Researcher: The target is 8-oxo-dGTP diphosphatase: MKHLNIAVGIIRNPHQEIFITRRAADSHMAGFWEFPGGKVEAGETVEQALYRELLEETGIYVHQIQFVDVLEHRFSDRIVTLNFYLVEEWRGEPSGREGQLGRWVKQSELCENEFPEANASIIKLLLAQASRAL

The starting nanobody is: QGQLVESGGGLVQPGGSLRLSCADAGDIISRSIMAWYRQAPGKERELVARINLFDITKYADFVKGRFTISRDNAKSTLYLQMNSLKPEDTAMYYCARIVDLDNNRLRTYWGQGTRVTVSA

Here is the predicted structure of the unmutated complex.
Amino acid sequence: MKHLNIAVGIIRNPHQEIFITRRAADSHMAGFWEFPGGKVEAGETVEQALYRELLEETGIYVHQIQFVDVLEHRFSDRIVTLNFYLVEEWRGEPSGREGQLGRWVKQSELCENEFPEANASIIKLLLAQASRAL
Amino acid sequence: QGQLVESGGGLVQPGGSLRLSCADAGDIISRSIMAWYRQAPGKERELVARINLFDITKYADFVKGRFTISRDNAKSTLYLQMNSLKPEDTAMYYCARIVDLDNNRLRTYWGQGTRVTVSA
Repeated sequence: MKHLNIAVGIIRNPHQEIFITRRAADSHMAGFWEFPGGKVEAGETVEQALYRELLEETGIYVHQIQFVDVLEHRFSDRIVTLNFYLVEEWRGEPSGREGQLGRWVKQSELCENEFPEANASIIKLLLAQASRAL
Repeated sequence: QGQLVESGGGLVQPGGSLRLSCADAGDIISRSIMAWYRQAPGKERELVARINLFDITKYADFVKGRFTISRDNAKSTLYLQMNSLKPEDTAMYYCARIVDLDNNRLRTYWGQGTRVTVSA
């Protein structure tokens, strides 16, 4: 059973918009939106992986992160652990890098159907937060 | 890191209620993923309730709406309101702070626990 440890960055601006990217064409998930992030590599903390992936994929230098939750998904051939971080302080302007498209979307307007199944729990969590009167 | 201190346990008859509290001097509770776990004699610790940074809660199936996790950020206090208590709820109850660690490990910081006894 393979275990994957993934760092996921929720980049959110003061307008409650979240930066999302479109996957590379080589992925069987091509055409879906996703949150920037990636696999935690050997010798790396989740925080280090998050900083590296966000710089590579969006071009931002993260200043602070907040650990929001950890979500586990069991598939037939693997277990995927998503380490979910809120990123509200950074330097630079997020853009799609590595041939990716990027866009801002209102947190309340996230649509689960536009994301891979593995992201369903993150989308539901973000929508639930958006619907609270805080 | 600060120390988590549970209170509010005790002896109660079936159908009764208890409110467990977990306090921390370091203001960690408002900024962390927090949980209540329990451990009955001879059993493994099991999750009872969890609250994440966004105040989204999750409950074990056996709770069935009887317990409510909450926190008061101004007092840096985590609560577990336990209603309709059953003998099966008898256990040591632990406050927990859950943090991420590198290399696929979560670290859980435990309090000392508070005993809940529900006697027939």

Modeller: All structures and outcomes here come from a structural model, so they are plausible predictions that no measurement has confirmed.

Researcher: Numbering each chain sequentially, what does p.Arg50Tyr + p.Ile56Leu in the binder's CDR2 do?

Modeller: Predicted affinity falls against the reference, meaning the best design so far, here the start. Binder Arg50 forms a salt bridge with Asp69 on a target strand, while Ile56 only grazes the target's Ala128 and Arg132. Tyrosine cannot supply that positive charge, a likely cost, but the variant has no reliable pose and the swaps are not separated.

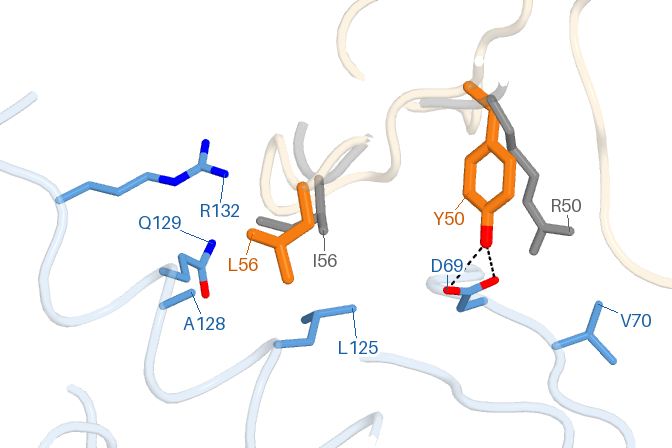
The swaps p.Arg50Tyr + p.Ile56Leu near target Asp69, Ala128 and Arg132, with old side chains gray, new ones orange and target residues blue. Each close-up shows one of several predicted models, with close polar atoms joined by dashes; the discussion ignores those that don't recur across predictions.

Researcher: What about p.Asp102Leu in CDR3?

Modeller: This design is predicted to bind more weakly. Binder Asp102 rests against Thr45 in a target loop. Leucine's placement is uncertain, but a greasy side chain may suit that polar neighbour less well.

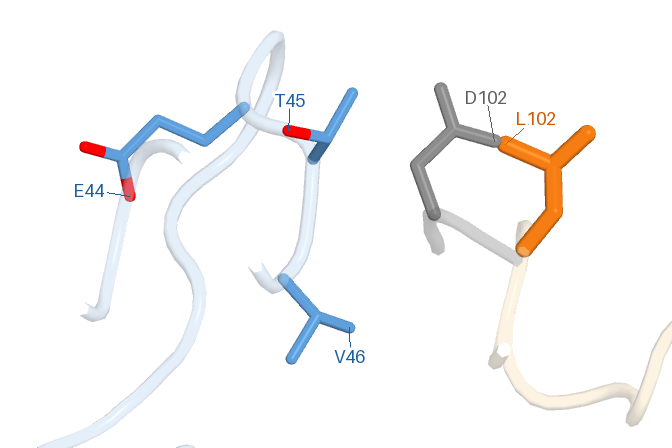
The swap p.Asp102Leu beside target Glu44, Thr45 and Val46.

Researcher: And p.Asp55Arg in CDR2?

Modeller: Predicted affinity decreases. Binder Asp55 lies just within reach of Arg132 on a target helix. No dependable pose emerges, though reversing the charge plausibly turns attraction into repulsion.

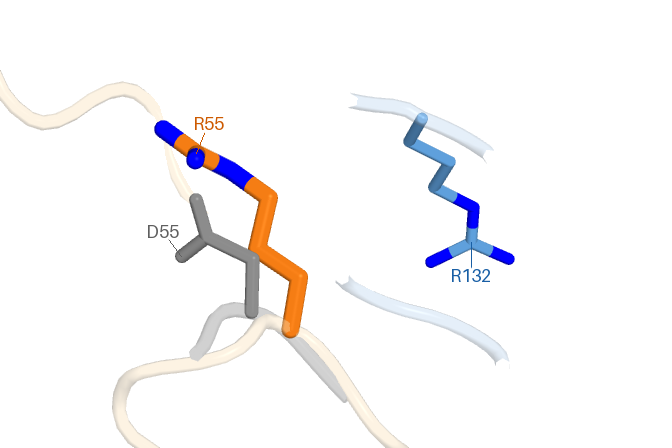
The swap p.Asp55Arg beside target Arg132.

Researcher: How does p.Ile33Lys + p.Asn52Val, spanning CDR1 and CDR2, fare?

Modeller: Predicted affinity falls sharply. Binder Ile33 lies against the target's Phe67, Val68 and Asp69, and binder Asn52 hydrogen-bonds to that aspartate. The new contacts are unresolved, but lysine brings charge to a largely nonpolar spot, and valine's side chain cannot hydrogen-bond. Either could hurt.

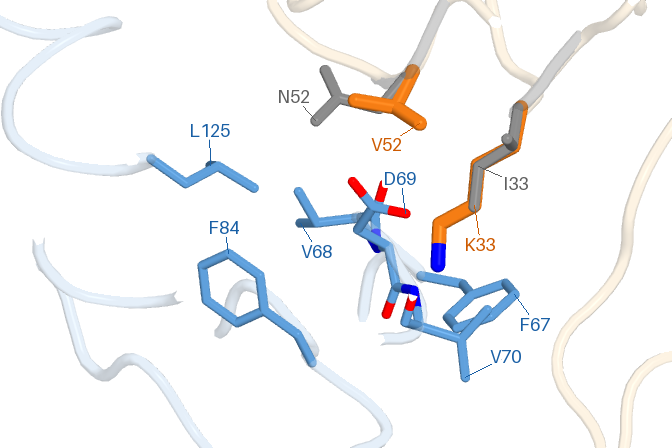
The swaps p.Ile33Lys + p.Asn52Val, overlaid on the reference pose, near target Phe67, Val68 and Asp69.

Researcher: What happens with p.Phe54Leu + p.Asn103Asp?

Modeller: The pair is predicted to bind much more weakly. Phe54 in CDR2 nestles among the target's strand residues Val68 and Leu86 and helix residues Leu125 and Gln129. Asn103 in CDR3 only brushes target Asn5 and Glu44. Without a trustworthy pose, lost packing and repulsion from that glutamate both remain possible.

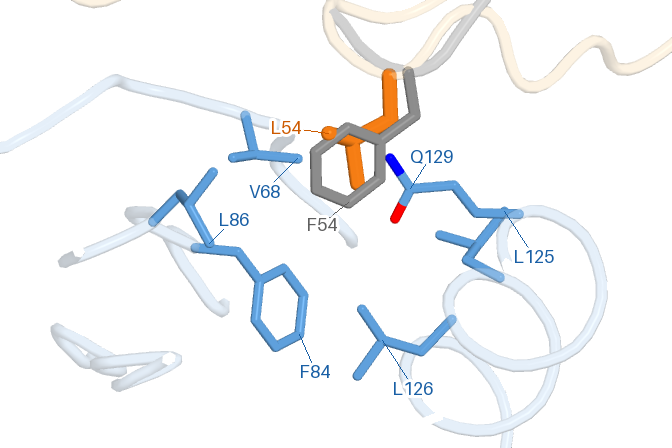
The swap p.Phe54Leu among target Val68, Leu86, Leu125 and Gln129.

Researcher: And p.Asn52Asp + p.Asn103Gly?

Modeller: There is a large decrease in predicted affinity. Binder Asn52 can donate a hydrogen bond to target Asp69, whereas aspartate would face it with a like charge. Glycine removes little contact but may loosen CDR3. Both are inferences, since the variant cannot be placed reliably.

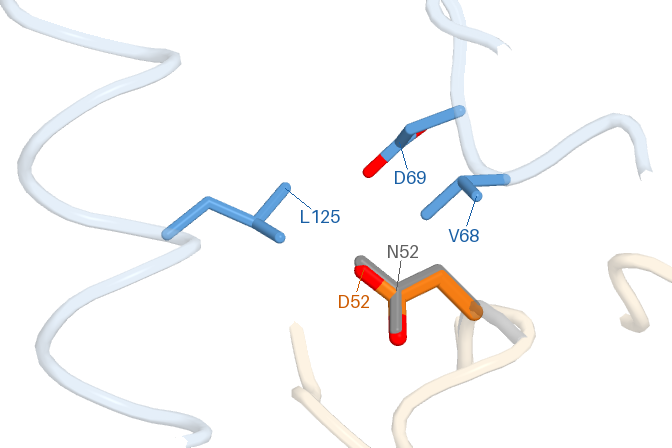
The swap p.Asn52Asp, overlaid on the reference pose, near target Val68 and Asp69.

Researcher: What does p.Phe54Leu do alone?

Modeller: Predicted affinity again falls steeply, so this swap needs no help from p.Asn103Asp to do harm. The pose is uncertain, but leucine, although hydrophobic, probably cannot fill the space between the target's strands and helix as the broad aromatic ring does.

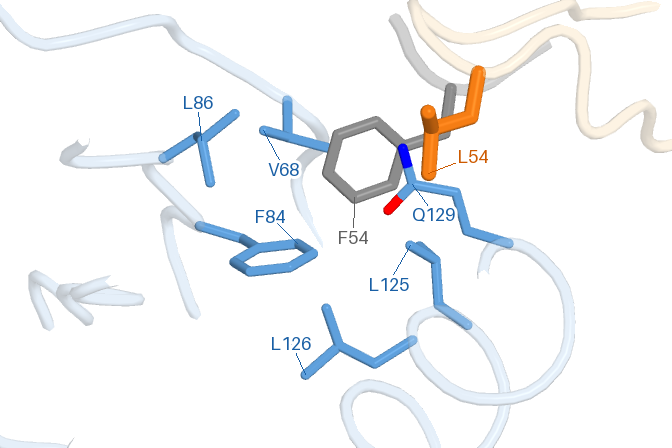
The swap p.Phe54Leu, overlaid on the reference pose, among target Val68, Leu86 and Leu125.

Researcher: How about p.Asp100Ile in CDR3?

Modeller: Predicted affinity rises, and this becomes the reference. Binder Asp100 contacts target Phe67 and hydrogen-bonds to target Tyr85; isoleucine gives up that bond and packs against the target's Phe67 and Asn83. This aromatic patch probably prefers a nonpolar partner to a partly buried charge. Binder Asn104 also shifts, leaving target Asn5 to touch target Thr45 and hydrogen-bond to the backbone of target Glu44 and Val46.

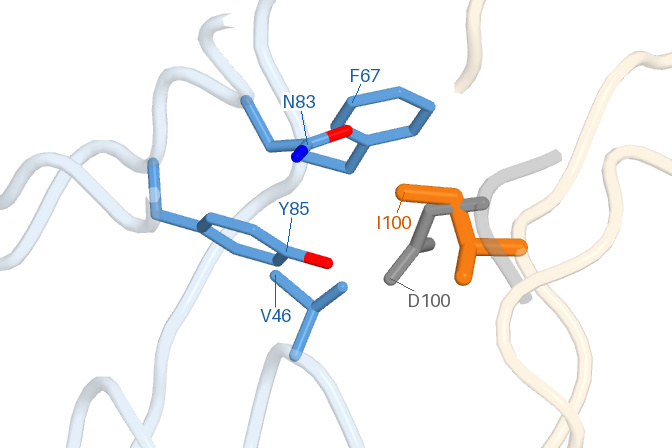
The swap p.Asp100Ile near target Val46, Phe67, Asn83 and Tyr85.

Researcher: What comes of p.Phe54Met + p.Asn104Arg?

Modeller: It is predicted to bind far more weakly. In the reference, binder Phe54 also reaches target Leu126, and binder Asn104 makes those backbone bonds. Flexible methionine may replace the ring poorly, and arginine may be too long for the bonds, but with no settled pose and two swaps, the cause stays open.

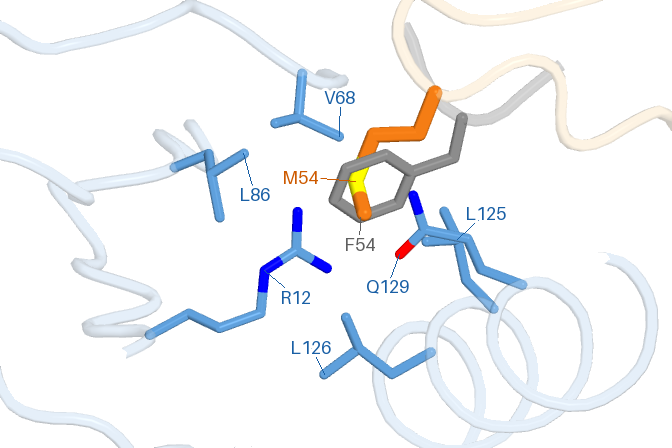
The swap p.Phe54Met among target Val68, Leu86, Leu125 and Leu126.

Researcher: And p.Ile33Val + p.Ile56Ser?

Modeller: Predicted affinity is essentially unchanged, so the reference stays. The shorter binder Val33 keeps target Phe67 but loses target Val68, while binder position 56 trades target Ala128 for Leu125. These changes may each be minor, or they may cancel.

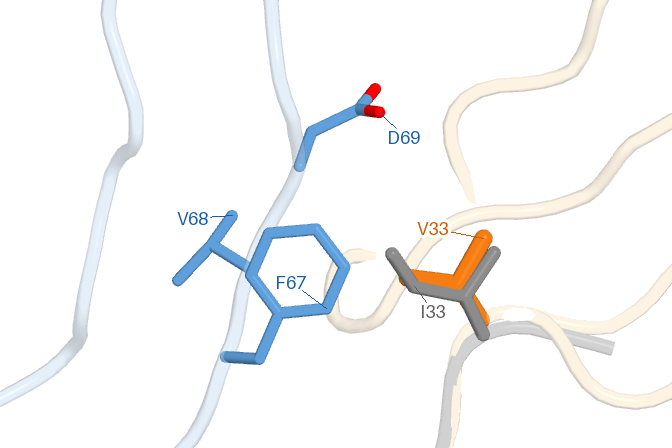
The swap p.Ile33Val beside target Phe67, Val68 and Asp69.

Researcher: What about p.Ile56Ser + p.Thr108Phe?

Modeller: Here predicted affinity decreases. Binder Ile56 touches target Ala128, whereas Thr108 in CDR3 has no lasting target contact. The variant's placement is unclear, and the contacts do not explain why this pairing differs from the previous one.

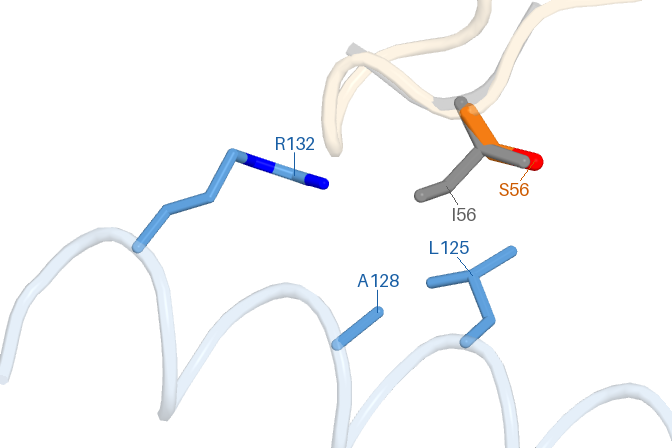
The swap p.Ile56Ser near target Leu125, Ala128 and Arg132.

Researcher: How does p.Ile33Val + p.Leu101Ala compare?

Modeller: Predicted affinity increases greatly, and both swaps enter the reference. Binder Val33 again keeps only target Phe67, and CDR3 position 101 has no stable target contact before or after. Elsewhere, binder Leu53 gains target Phe67, binder Phe54 exchanges target Leu125 for Ile10, and binder Ile56 picks up that leucine. Smaller side chains may let the loops settle differently, but neither swap can be credited alone.

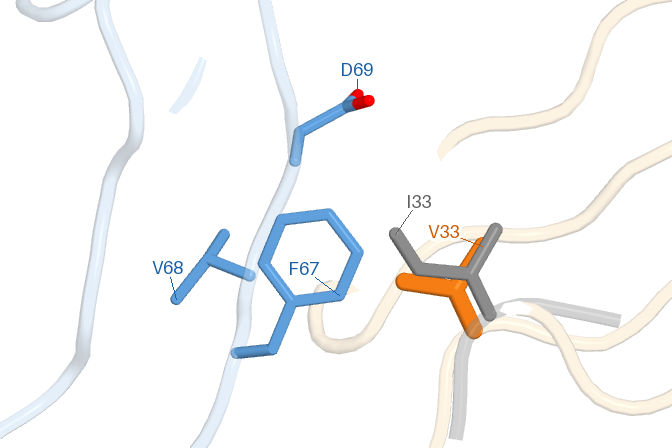
The swap p.Ile33Val with target Phe67, Val68 and Asp69.

Researcher: What does p.Arg50Glu do?

Modeller: Predicted affinity falls a long way. Glutamate cannot keep the salt bridge to target Asp69 and would probably repel it, though no firm pose shows this. Together with the earlier tyrosine design, it suggests that positive charge matters here.

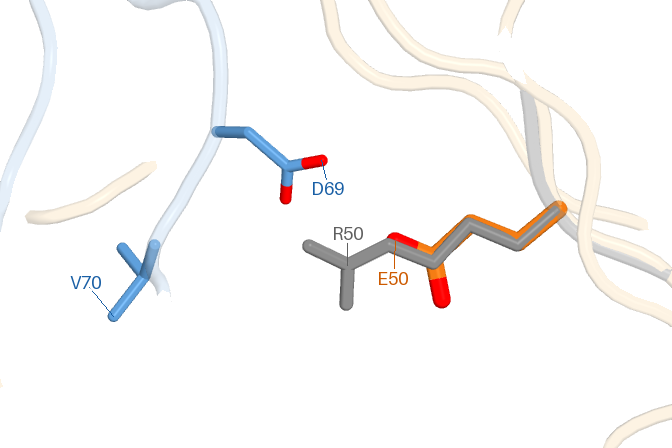
The swap p.Arg50Glu, overlaid on the reference pose, near target Asp69 and Val70.

Researcher: And p.Ile100Met + p.Asn104Ser?

Modeller: That design is predicted to bind more weakly. Binder Ile100 now contacts the target's Val46, Phe67, Val70, Asn83 and Tyr85; methionine loses Val70 and Tyr85 from that set. Binder Ser104 keeps only the hydrogen bond to the backbone of target Val46, perhaps being too short to reach target Glu44 too. A backbone hydrogen bond between binder Phe54 and target Arg132 also disappears. Either swap could be responsible.

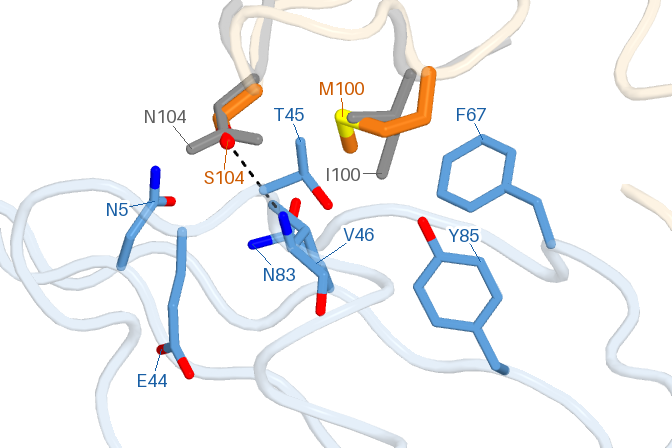
The swaps p.Ile100Met + p.Asn104Ser near target Glu44, Val46, Phe67 and Tyr85.

Researcher: What happens with p.Ile56Gly + p.Thr108Phe?

Modeller: It is predicted to bind more tightly and becomes the reference. Binder Ile56 leans on target Leu125, which glycine hardly reaches, and position 108 still makes no consistent contact. Binder Phe54 regains target Leu125 but loses target Gln129, and both it and binder Asp55 lose backbone hydrogen bonds to target Arg132. Glycine may let CDR2 reseat the ring, but the contacts give no clear explanation, and p.Thr108Phe could contribute.

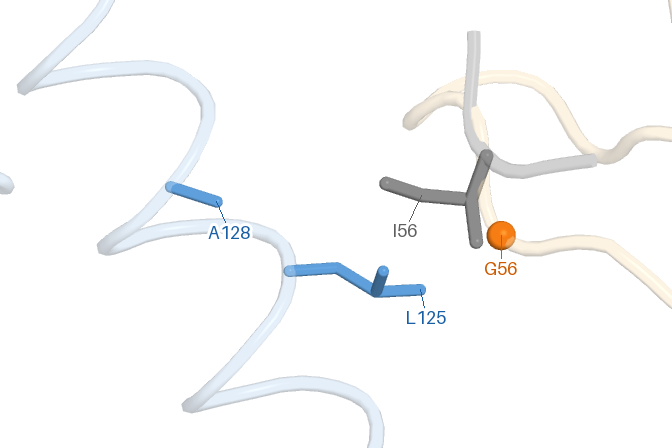
The swap p.Ile56Gly near target Leu125 and Ala128.

Researcher: How about p.Phe54Asn?

Modeller: Predicted affinity decreases drastically. The binder's ring sits among the target's Ile10, Val68, Leu86, Leu125 and Leu126, all hydrophobic. Small, polar asparagine yields no credible pose. Like the leucine and methionine designs, this suggests that the pocket needs aromatic bulk.

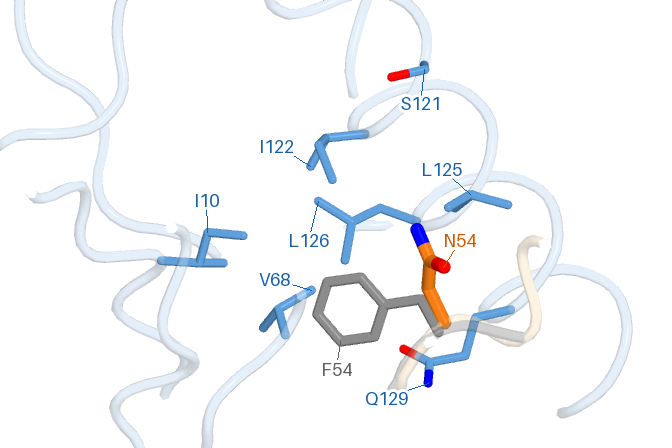
The swap p.Phe54Asn, overlaid on the reference pose, among target Ile10, Val68, Leu125 and Leu126.

Researcher: And p.Ile100Ala?

Modeller: Predicted affinity falls. Isoleucine packs against the target's Val46, Phe67, Asn83 and Tyr85, whereas alanine merely skims its Glu47, Phe67 and Tyr85. Binder Asn104 loses its hold on target Glu44 and Thr45, and binder Leu53 loses target Phe67. New contacts from binder Val33 and Ile98, to target Val68 and Phe67 respectively, apparently do not compensate. Position 100 seems to need size as well as nonpolar character.

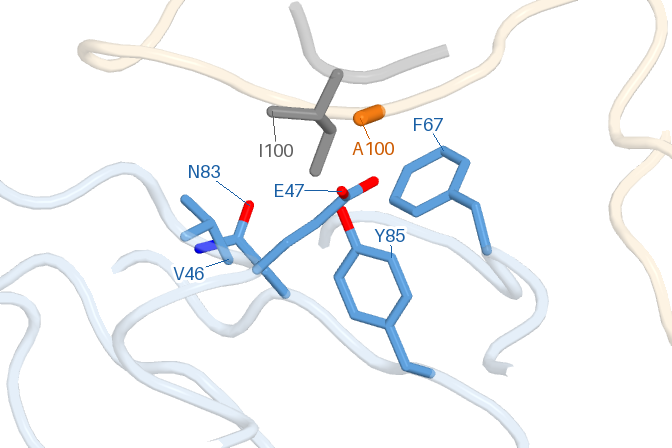
The swap p.Ile100Ala near target Val46, Phe67, Asn83 and Tyr85.

Researcher: Which design ranks highest overall?

Modeller: The one carrying p.Ile33Val + p.Ile56Gly + p.Asp100Ile + p.Leu101Ala + p.Thr108Phe, which is predicted to bind far more tightly than the start and has a confidently modelled interface. Its sequence is: QGQLVESGGGLVQPGGSLRLSCADAGDIISRSVMAWYRQAPGKERELVARINLFDGTKYADFVKGRFTISRDNAKSTLYLQMNSLKPEDTAMYYCARIVIADNNRLRFYWGQGTRVTVSA

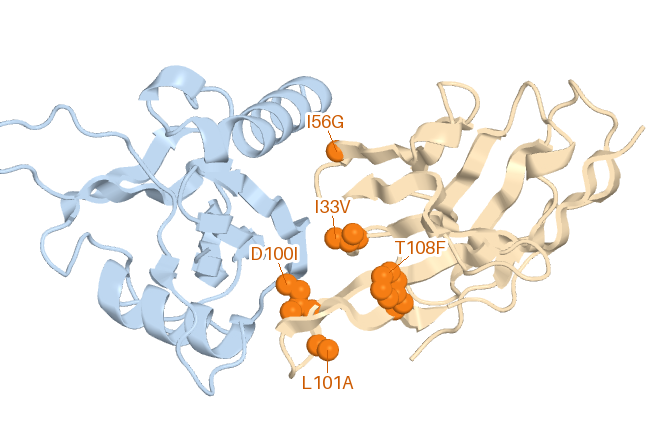
The whole final complex, with the target pale blue, the binder pale orange and side chains that differ from the start as orange spheres.

Researcher: So what does this target want from a binder?

Modeller: The predictions favor two hydrophobic anchors: an aromatic ring at binder position 54, between the target's strands and helix, and a bulky, branched side chain such as isoleucine at 100, against target Phe67 and Tyr85. Binder Val33 and Leu53 add packing on target Phe67, and the leucine pairs its backbone with that of target Val68.

Around these anchors, they favor matched polar partners: a positive Arg50 and a neutral, hydrogen-bonding Asn52 for target Asp69; an acidic Asp55, which forms a salt bridge with target Arg132 in the final model; and binder Asp102 and Asn104 along the target's Glu44 to Val46 stretch. Small residues at binder positions 33, 56 and 101 fit the best design, though the evidence comes only from paired swaps. The predictions argue against replacing the ring at 54, shrinking 100 to alanine, putting leucine at 102, or setting like charges opposite the target's Asp69 or Arg132.